# Design review: a minibinder against catalase-related peroxidase

The target was catalase-related peroxidase.

Target sequence: MPLPTDEKLLALSNNLIQQFDTIFGEHPSFRPAHAKGTMLTGTFTPSEEAASLTRAPHVVRESTPVTVRFSNSTGLPLVPDTDPNADPRGMAIRFNLAEHSHTDIVSHSVDGFPVRTGDEFLELLRALASSDLAAPSDPKNPKPIEIFLGGHPAALAFVQTPKPAPSSFGRESYFGITAMRFINADGVVRYGRYRIVPEAGNEHLDAAAVAAKGPNYLFDELKERVAAGPVSFRILVQLANEGDVVDDATIHWPEDRRVVELGTIALTAPVTDDAHEQQRIIFDPIPRVDGIEPSDDPLLELRAAVYLISGRRRRSESAQ

Starting binder sequence: SGETIGEILEKGLENGLFFAFTTAFFDFLDLNPYDPPEVRREAEEDFRQFQRNYLAFKRRKAQ

Folding the sequences together gives this model.
């Protein structure tokens, strides 16, 4: 995805990133979102069924090396794992295909987004800006953001989505949210959404259990878990039926949709020079390989642009 | 019998909603590089006002 070429628009974008850093502390060597993270390495093994879905190179090989980054949501690299603002959790997967060839999956522990389009996001932002949050809510005098949420069921549902703390990064599920076009060797196209599920099964903590944890409990647990054995995930693809909406991340498909397993990731070791490698890697939510293509979801281009700008900043500071 | 929209919003703001909206704001700006400069300035001003509103919310909840 091309970056803004207008010097004025580029300067504005960088100024807004600096304002975000001011709210959450300036951390130029880290991502503006999902700043606290760690990386593991391992192997992806495709399922037998995967080739019926896609001809992508990592699906037709016996195995593919992977690099996976787990993260908390905030721009604070020292955010306590116990902080409610650390959700959703992130999982980014790089499939290392060749020296200059890779494809990525970017996913989060919440399966949803508040709005479909940029225009709806502007309305949401205006409503937030116009709302006097110093005053308690009053149903007789609703704030502009309350009116917005009342008129936008997807945004209200997003606000209501539970974000419970997991016991482990290895015991959480992660979702791609946006639809992809999967193309097999016969040229058959299917739309699907990634669901990445833990082999160890999901486990979430209640408030009392979270309160008993240390501020790095997820990162400490992950290190112990991978030292004790592989940390494994199944990569699943929920398939759309004909007529399903494939360009709107606010619309979920029914639970009865077919689910195809793409394969399994087995993570076996931490990345030794983790801080340096995190600054160098730029995950791309757009697949850019034969056999997997983006849908027309307007959010896909947005996320890729943010990742590229943030990565350039991290690389520049890392070279110092 | 259920929570009001205002109660749902305040719970969200205590539990990461501010960050989620902030992340989406940066995403929006990068996808709209050719918007007229006045639209971008207005969006930036709205985002700054939301930051101030969120800080005011946090101060109220700390009392």
């Amino acid at each position: 995805m091309p970056l803004p070429t207008d010097e004025k628009l580029l300067a504005l974008s960088n100024n807004l990133i600096q304002q975000f850093d001011t709210i959450f502390g300036e951390h130029p060597s880290f991502r503006p979102a999902h700043a606290k993270g760690t990386m593991l390495t391992g192997t992806f093994t495709p399922s037998e069924e995967a080739a019926s879905l896609t001809r992508a190179p990592h699906v037709v090989r016996e195995s593919t090396p992977v690099t996976v980054r787990f993260s908390n949501s905030t721009g604070l690299p020292l955010v306590p794992d116990t902080d409610p603002n650390a959700d959703p959790r992130g999982m980014a997967i790089r499939f290392n295909l060749a020296e200059h060839s890779h494809t990525d999956i970017v996913s989060h522990s919440v399966d949803g987004f508040p709005v479909r389009t940029g225009d709806e996001f502007l309305e949401l932002l205006r409503a937030l800006a116009s709302s006097d949050l110093a005053a308690p809510s009053d149903p007789k005098n609703p704030k502009p953001i309350e009116i917005f949420l009342g008129g936008h069921p997807a945004a209200l549902a997003f606000v209501q989505t539970p974000k419970p703390a997991p016991s482990s990064f290895g015991r959480e599920s992660y979702f791609g949210i946006t639809a992809m076009r999967f193309i097999n060797a016969d040229g058959v196209v299917r739309y699907g959404r990634y669901r990445i599920v833990p082999e160890a099964g999901n486990e979430h903590l209640d408030a009392a259990a979270v309160a008993a944890k240390g501020p790095n409990y997820l990162f400490d647990e992950l290190k112990e878990r991978v030292a004790a054995g592989p940390v494994s995930f199944r990569i699943l693809v929920q398939l759309a039926n004909e007529g399903d909406v494939v360009d709107d991340a606010t619309i979920h498909w029914p639970e009865d949709r077919r689910v195809v397993e793409l394969g399994t990731i087995a993570l076996t070791a931490p990345v030794t020079d983790d801080a340096h490698e995190q600054q160098r890697i730029i995950f791309d939510p757009i697949p850019r390989v034969d056999g997997i293509e983006p849908s027309d979801d307007p959010l896909l281009e947005l996320r890729a642009a943010v990742y590229l700008i943030s990565g350039r900043r991290r690389r520049s500071e890392s070279a110092q | 019998s259920g929570e009001t929209i205002g109660e749902i919003l305040e719970k969200g703001l205590e539990n990461g909603l501010f960050f989620a909206f902030t992340t989406a704001f940066f995403d929006f700006l990068d996808l709209n590089p050719y918007d007229p400069p006045e639209v971008r300035r207005e969006a930036e001003e709205d985002f700054r006002q939301f930051q101030r509103n969120y800080l005011a919310f946090k101060r109220r909840k700390a009392q």

All structures and binding outcomes described here were predicted by computer, and none was measured.

## The first helix and the loop before the third

Trial 1 made L9R, and the mutant frankly looked like a large step backward in predicted binding. Leu9, in the binder's first helix, had rested against target Ile145 and Leu149. With arginine there, the binder could not be placed reliably on the target. A charged side chain was probably a poor match for this hydrophobic patch, and the starting design remained the incumbent.

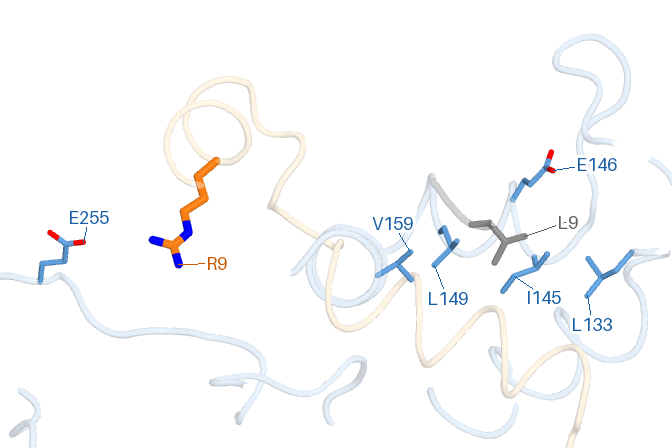
L9R overlaid on the earlier pose, with the old side chain in gray, the new one in orange and target residues, including Ile145 and Leu149, in blue. Here and below, any dashes link polar atoms that lie close in one sampled model; a bond that most other predictions lack is treated as absent in the text.

In trial 2, predicted binding after D35L was greatly improved. Neither aspartate nor leucine at this loop position made a consistent target contact, so direct contacts did not explain the gain. The binder shifted, its Thr23 forming a hydrogen bond to the backbone of target Ser73 and its Phe25 and Phe47 meeting target Phe24. Removing the charge may have let the loop settle differently. D35L was carried forward.

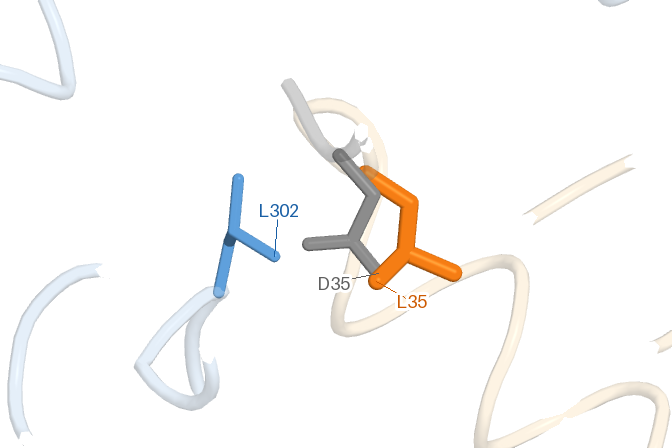
D35L and target Leu302, with the old binder overlaid on the new pose.

## The second helix and the loop leading into it

In trial 3, modelled binding with F25K worsened. Binder Phe25, in the second helix, had sat among target Phe24, Phe121 and Leu125. Lysine kept only Phe121 of these and hydrogen-bonded to target Gln19 in a shifted pose. The polar contact apparently could not make up for the lost aromatic packing, and the mutation was dropped.

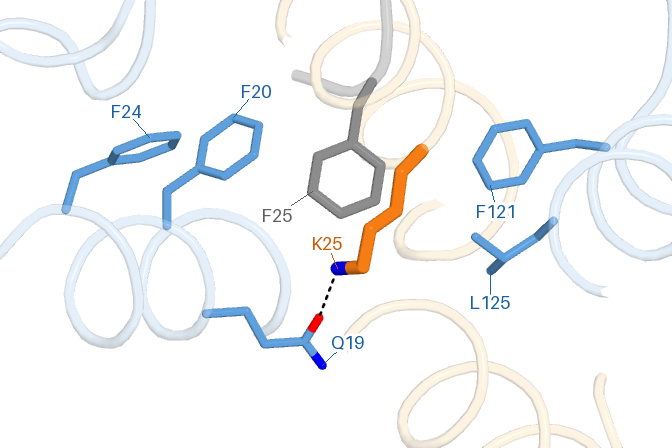
F25K with target Gln19, Phe20, Phe24, Phe121 and Leu125.

The N15I mutation in trial 4 left predicted affinity about the same. Binder Asn15, in the loop, had only grazed target Pro84, Asn85 and Lys163, and isoleucine found no lasting partner. The binder moved, gaining contacts along its second helix and losing some along its first, changes that may have offset each other. The incumbent stayed.

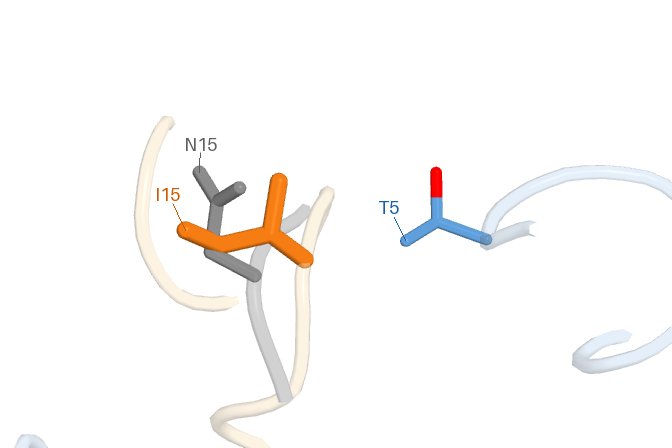
N15I and target Thr5, with the old binder overlaid on the new pose.

Under G16Y, in trial 5, computed affinity held roughly steady. The backbone of binder Gly16 had hydrogen-bonded to target Pro84 and Asn85. Tyrosine kept the Asn85 bond, lost the one to Pro84, and lay against target Val159 while bonding to its backbone. Elsewhere, binder Ile5 and Leu9 lost hydrophobic contacts. The loop seemed to accept a large ring without net benefit, and G16Y was not kept.

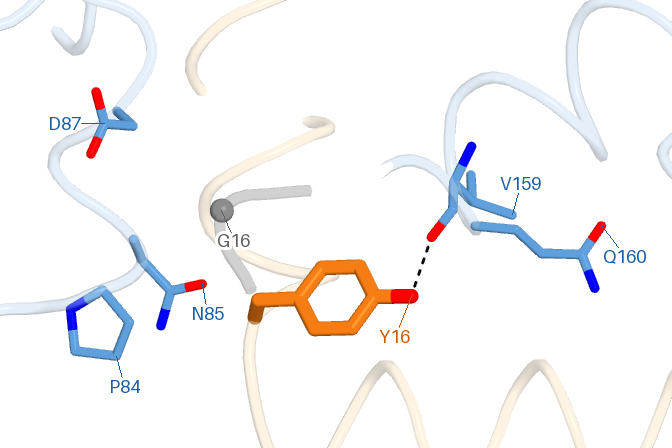
G16Y with target Pro84, Asn85, Asp87, Val159 and Gln160.

## The contact faces of the second and third helices

Trial 6 made A43D, and the mutant looked like a major setback in the prediction. Binder Ala43, in the third helix, had lightly brushed target Leu122 and Leu125, whereas the aspartate variant had no dependable bound arrangement. The likely cost was stripping water from a carboxylate beside two leucines, which offer no compensating polar partner. Alanine stayed.

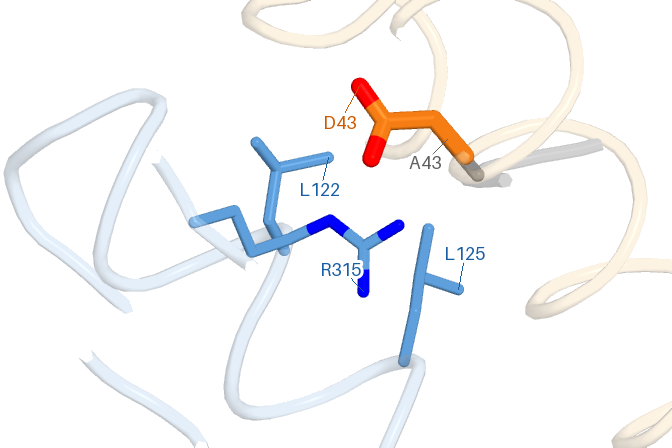
A43D overlaid on the earlier pose, with target Leu122, Leu125 and Arg315.

In trial 7, predicted binding after D46W was improved. Binder Asp46, a turn further along the helix, had contacted target Leu125, Arg126 and Ala129, forming a salt bridge with the arginine. Tryptophan gave up the salt bridge but kept those neighbours, and it reached target Leu122 and Ile309 as the pose shifted. Covering this largely nonpolar surface appeared to be worth more than the charge pair. The incumbent became D35L+D46W.

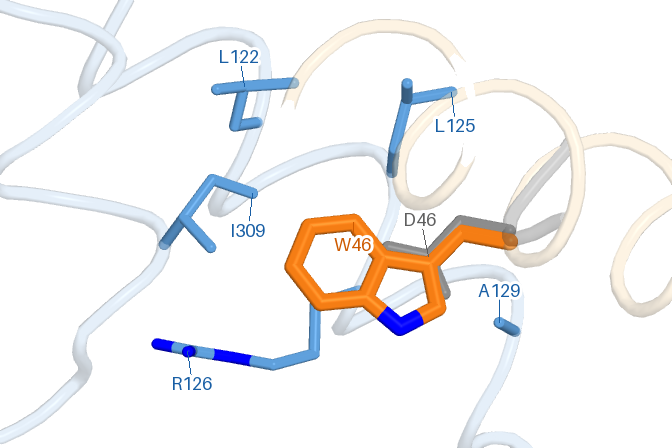
D46W with target Leu122, Leu125, Arg126, Ala129 and Ile309, the old binder overlaid on the new pose.

In trial 8, modelled binding with Q49F worsened sharply. Glutamine and phenylalanine at this third-helix position both touched target Ala129, so the ring gained no new partner. Binder Phe19 lost target Val79, and binder Arg60 lost target Ala135. These modest changes did not account for the size of the drop. Gln49 was retained.

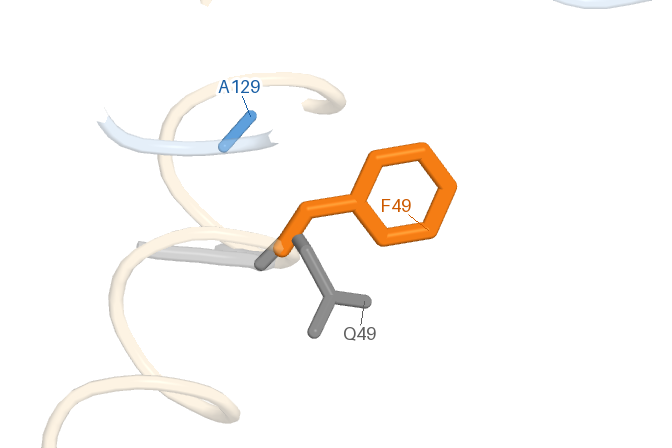
Q49F beside target Ala129.

The A24F mutation in trial 9 compromised predicted affinity. Binder Ala24, in the second helix, had fitted against target Pro114, Phe121 and Phe158. The ring added target Phe113, but the binder moved, separating its Phe18 from target Phe20 and its Pro33 from target Pro285. The site may have been too shallow to take a ring without disturbing contacts elsewhere, and the incumbent kept alanine.

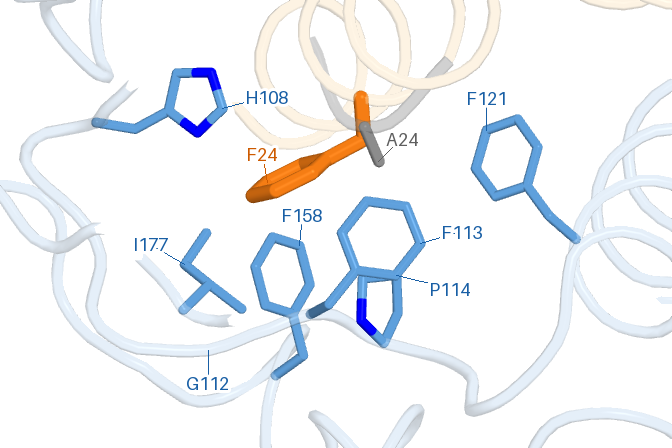
A24F among target residues including Phe113, Pro114, Phe121 and Phe158.

## The ends of the third helix and the adjoining loop

Under L55Q, in trial 10, computed affinity went down. Binder Leu55 had no stable target contact in the incumbent, while glutamine touched target Leu10 in an altered pose. The contacts gave no clear cause, although leucine's stronger preference for helices may have mattered. The mutation was set aside.

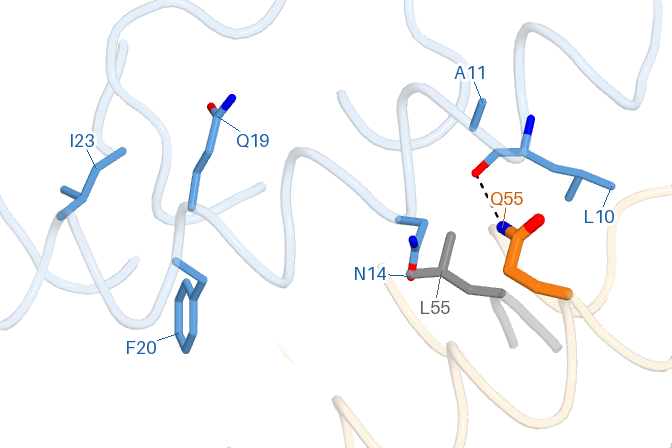
L55Q with target residues including Leu10, Phe20 and Ile23.

Trial 11 made R40P, and the mutant looked like a long step backward for predicted binding. Neither residue engaged the target consistently from this position early in the third helix. Proline lacks a backbone amide hydrogen and restricts backbone geometry, so it may have distorted the helix and caused the accompanying shift in pose. Arg40 stayed in the binder.

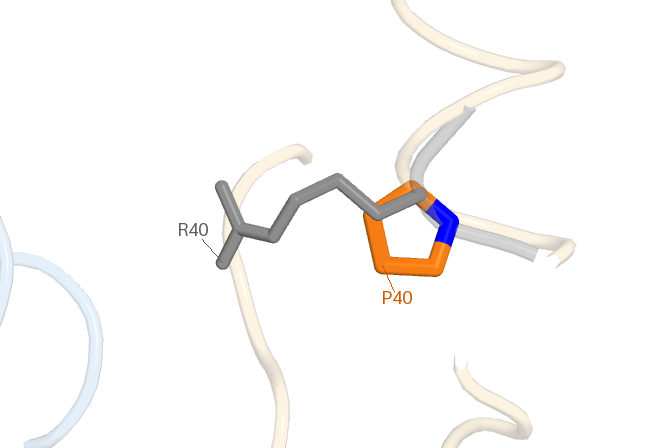
R40P, with the old binder overlaid on the new pose and no target residue near enough to show.

In trial 12, modelled binding after A56M was reduced. Binder Ala56, late in the third helix, had sat against target Ala134, which methionine only skimmed. Binder Arg60 also lost its hydrogen bond to the backbone of target Leu133. A small side chain probably let the helix approach this target loop more closely, and alanine was kept.

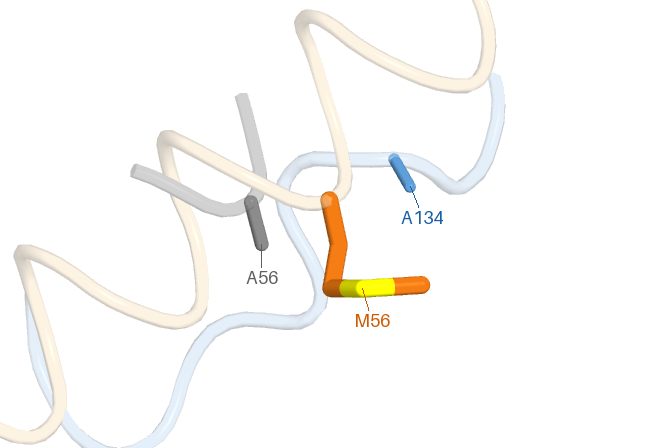
A56M beside target Ala134.

In trial 13, predicted binding with P33F worsened severely. Binder Pro33, in the loop before the third helix, had leaned on target Pro285. Phenylalanine lost that contact and made only glancing contact with target Ile309 as the binder shifted. Proline's rigidity may have helped hold the loop in shape. The incumbent was unchanged.

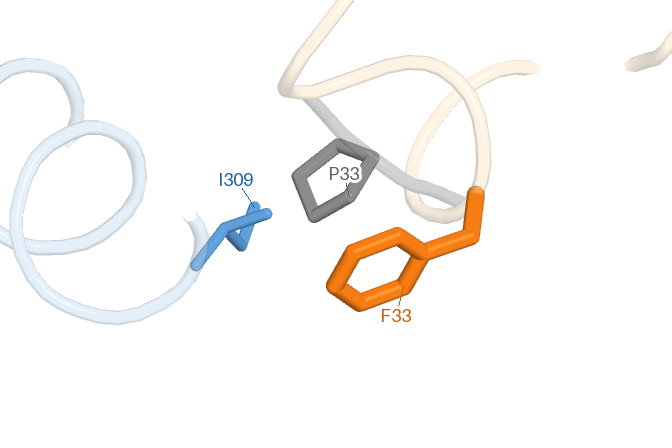
P33F and target Ile309, with the old binder overlaid on the new pose.

## The middle of the third helix and the start of the second

The F50I mutation in trial 14 heavily compromised predicted affinity. Binder Phe50 had pressed against target Leu128, while isoleucine touched target Leu125, Leu128 and Ala129. Despite the added neighbours, binder Phe18 lost target Phe20 and binder Phe28 lost target Leu122. The smaller, beta-branched side chain may have supported the binder's helices less well, though the contacts did not establish this. Phenylalanine stayed.

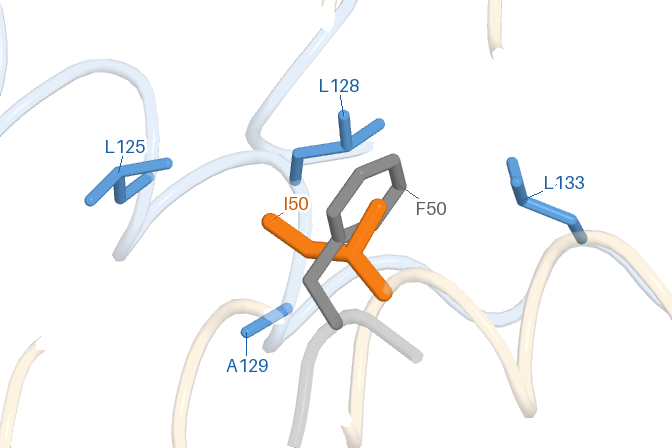
F50I with target Leu125, Leu128, Ala129 and Leu133.

Under F19G, in trial 15, computed affinity went up substantially. Binder Phe19, near the start of the second helix, had contacted target Val79, Asn85 and Ala86. Glycine instead used its backbone to hydrogen-bond with target Ser73 and Asn85, and neighbouring binder Phe18 gained contacts with target Thr74 and Asn85. Removing the ring plausibly let the main chain reach these polar groups. F19G joined the incumbent.

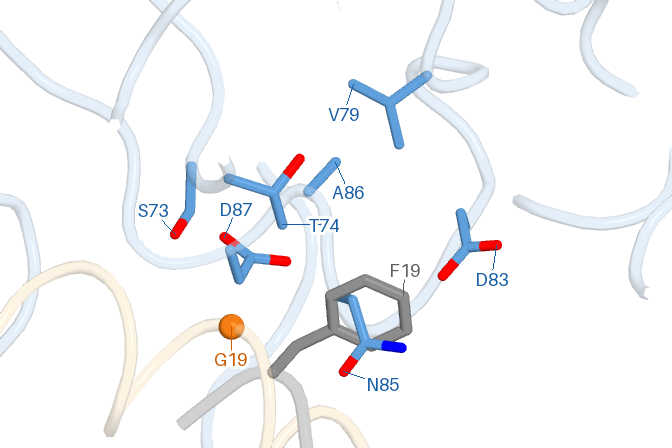
F19G with target residues including Ser73, Thr74, Val79 and Asn85.

Trial 16 made G19R, and the mutant looked like a step backward in modelled binding. Arginine reached target Asp87, Pro88 and Lys163 through Ala165, and hydrogen-bonded to the backbones of target Asn85, Lys163 and Pro164. However, glycine's bond to target Ser73 disappeared, the pose shifted, and the new positive charge lay near target Arg89. As with phenylalanine, bulk probably hindered the backbone's approach, here with possible repulsion as well. Glycine was retained.

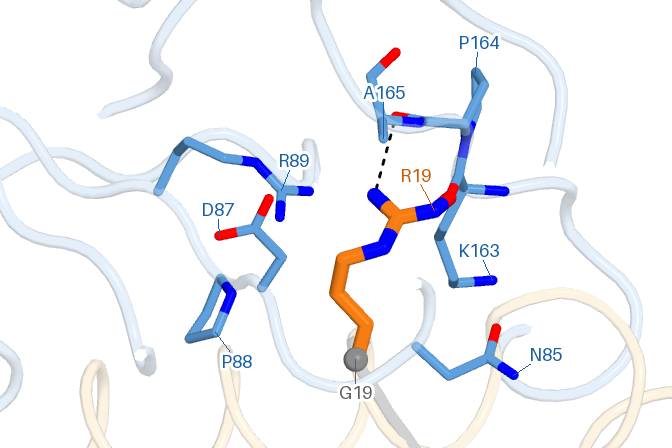
G19R with target residues including Asn85, Arg89, Lys163 and Pro164, the old binder overlaid on the new pose.

## The interface as a whole

The best design was D35L+D46W+F19G, which was predicted to bind far better than the start and had a confidently modelled interface.

Final binder sequence: SGETIGEILEKGLENGLFGAFTTAFFDFLDLNPYLPPEVRREAEEWFRQFQRNYLAFKRRKAQ

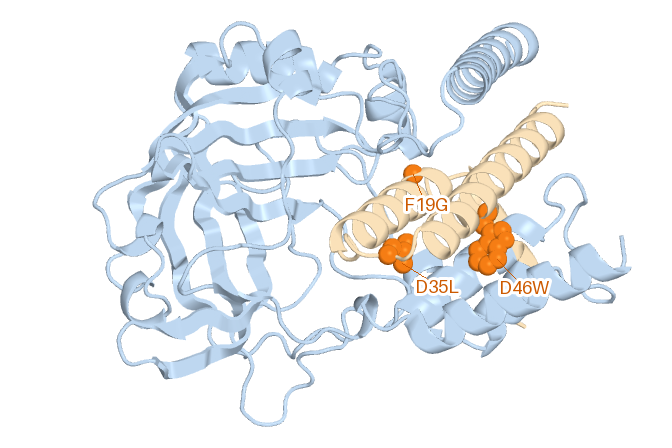
The whole final complex, with the target in pale blue, the binder in pale orange and side chains that differ from the start as orange spheres.

The predictions favored a broad hydrophobic face spread over the binder's three helices. Binder Leu9 covered target Ile145 and Leu149, while the aromatic binder residues Phe25, Trp46 and Phe50 lined the target helix from Phe121 to Ala129. Binder Phe21 and Phe28 met the same helix but were never varied. In the loop before the third helix, the preferred binder residues were Pro33 and Leu35, which in the final model touched target Ile286 and Leu302, respectively.

Small residues were favored where the chains appeared to come close: binder Gly19, whose backbone bonded to target Ser73 and Asn85, and alanine at binder positions 24, 43 and 56. Binder Thr23, Asp27, Asn53 and Arg60 supplied further hydrogen bonds, although their importance went untested.

The predictions argued against charge at binder positions 9, 25 and 43, bulk at 19, 24 and 56, and proline at 40. They also preferred glutamine to phenylalanine at 49 and leucine to glutamine at 55, for reasons the contacts left unclear. Overall, they favored large nonpolar side chains where the target offered a hydrophobic surface with room to take them, and minimal ones where the binder's backbone needed to come near.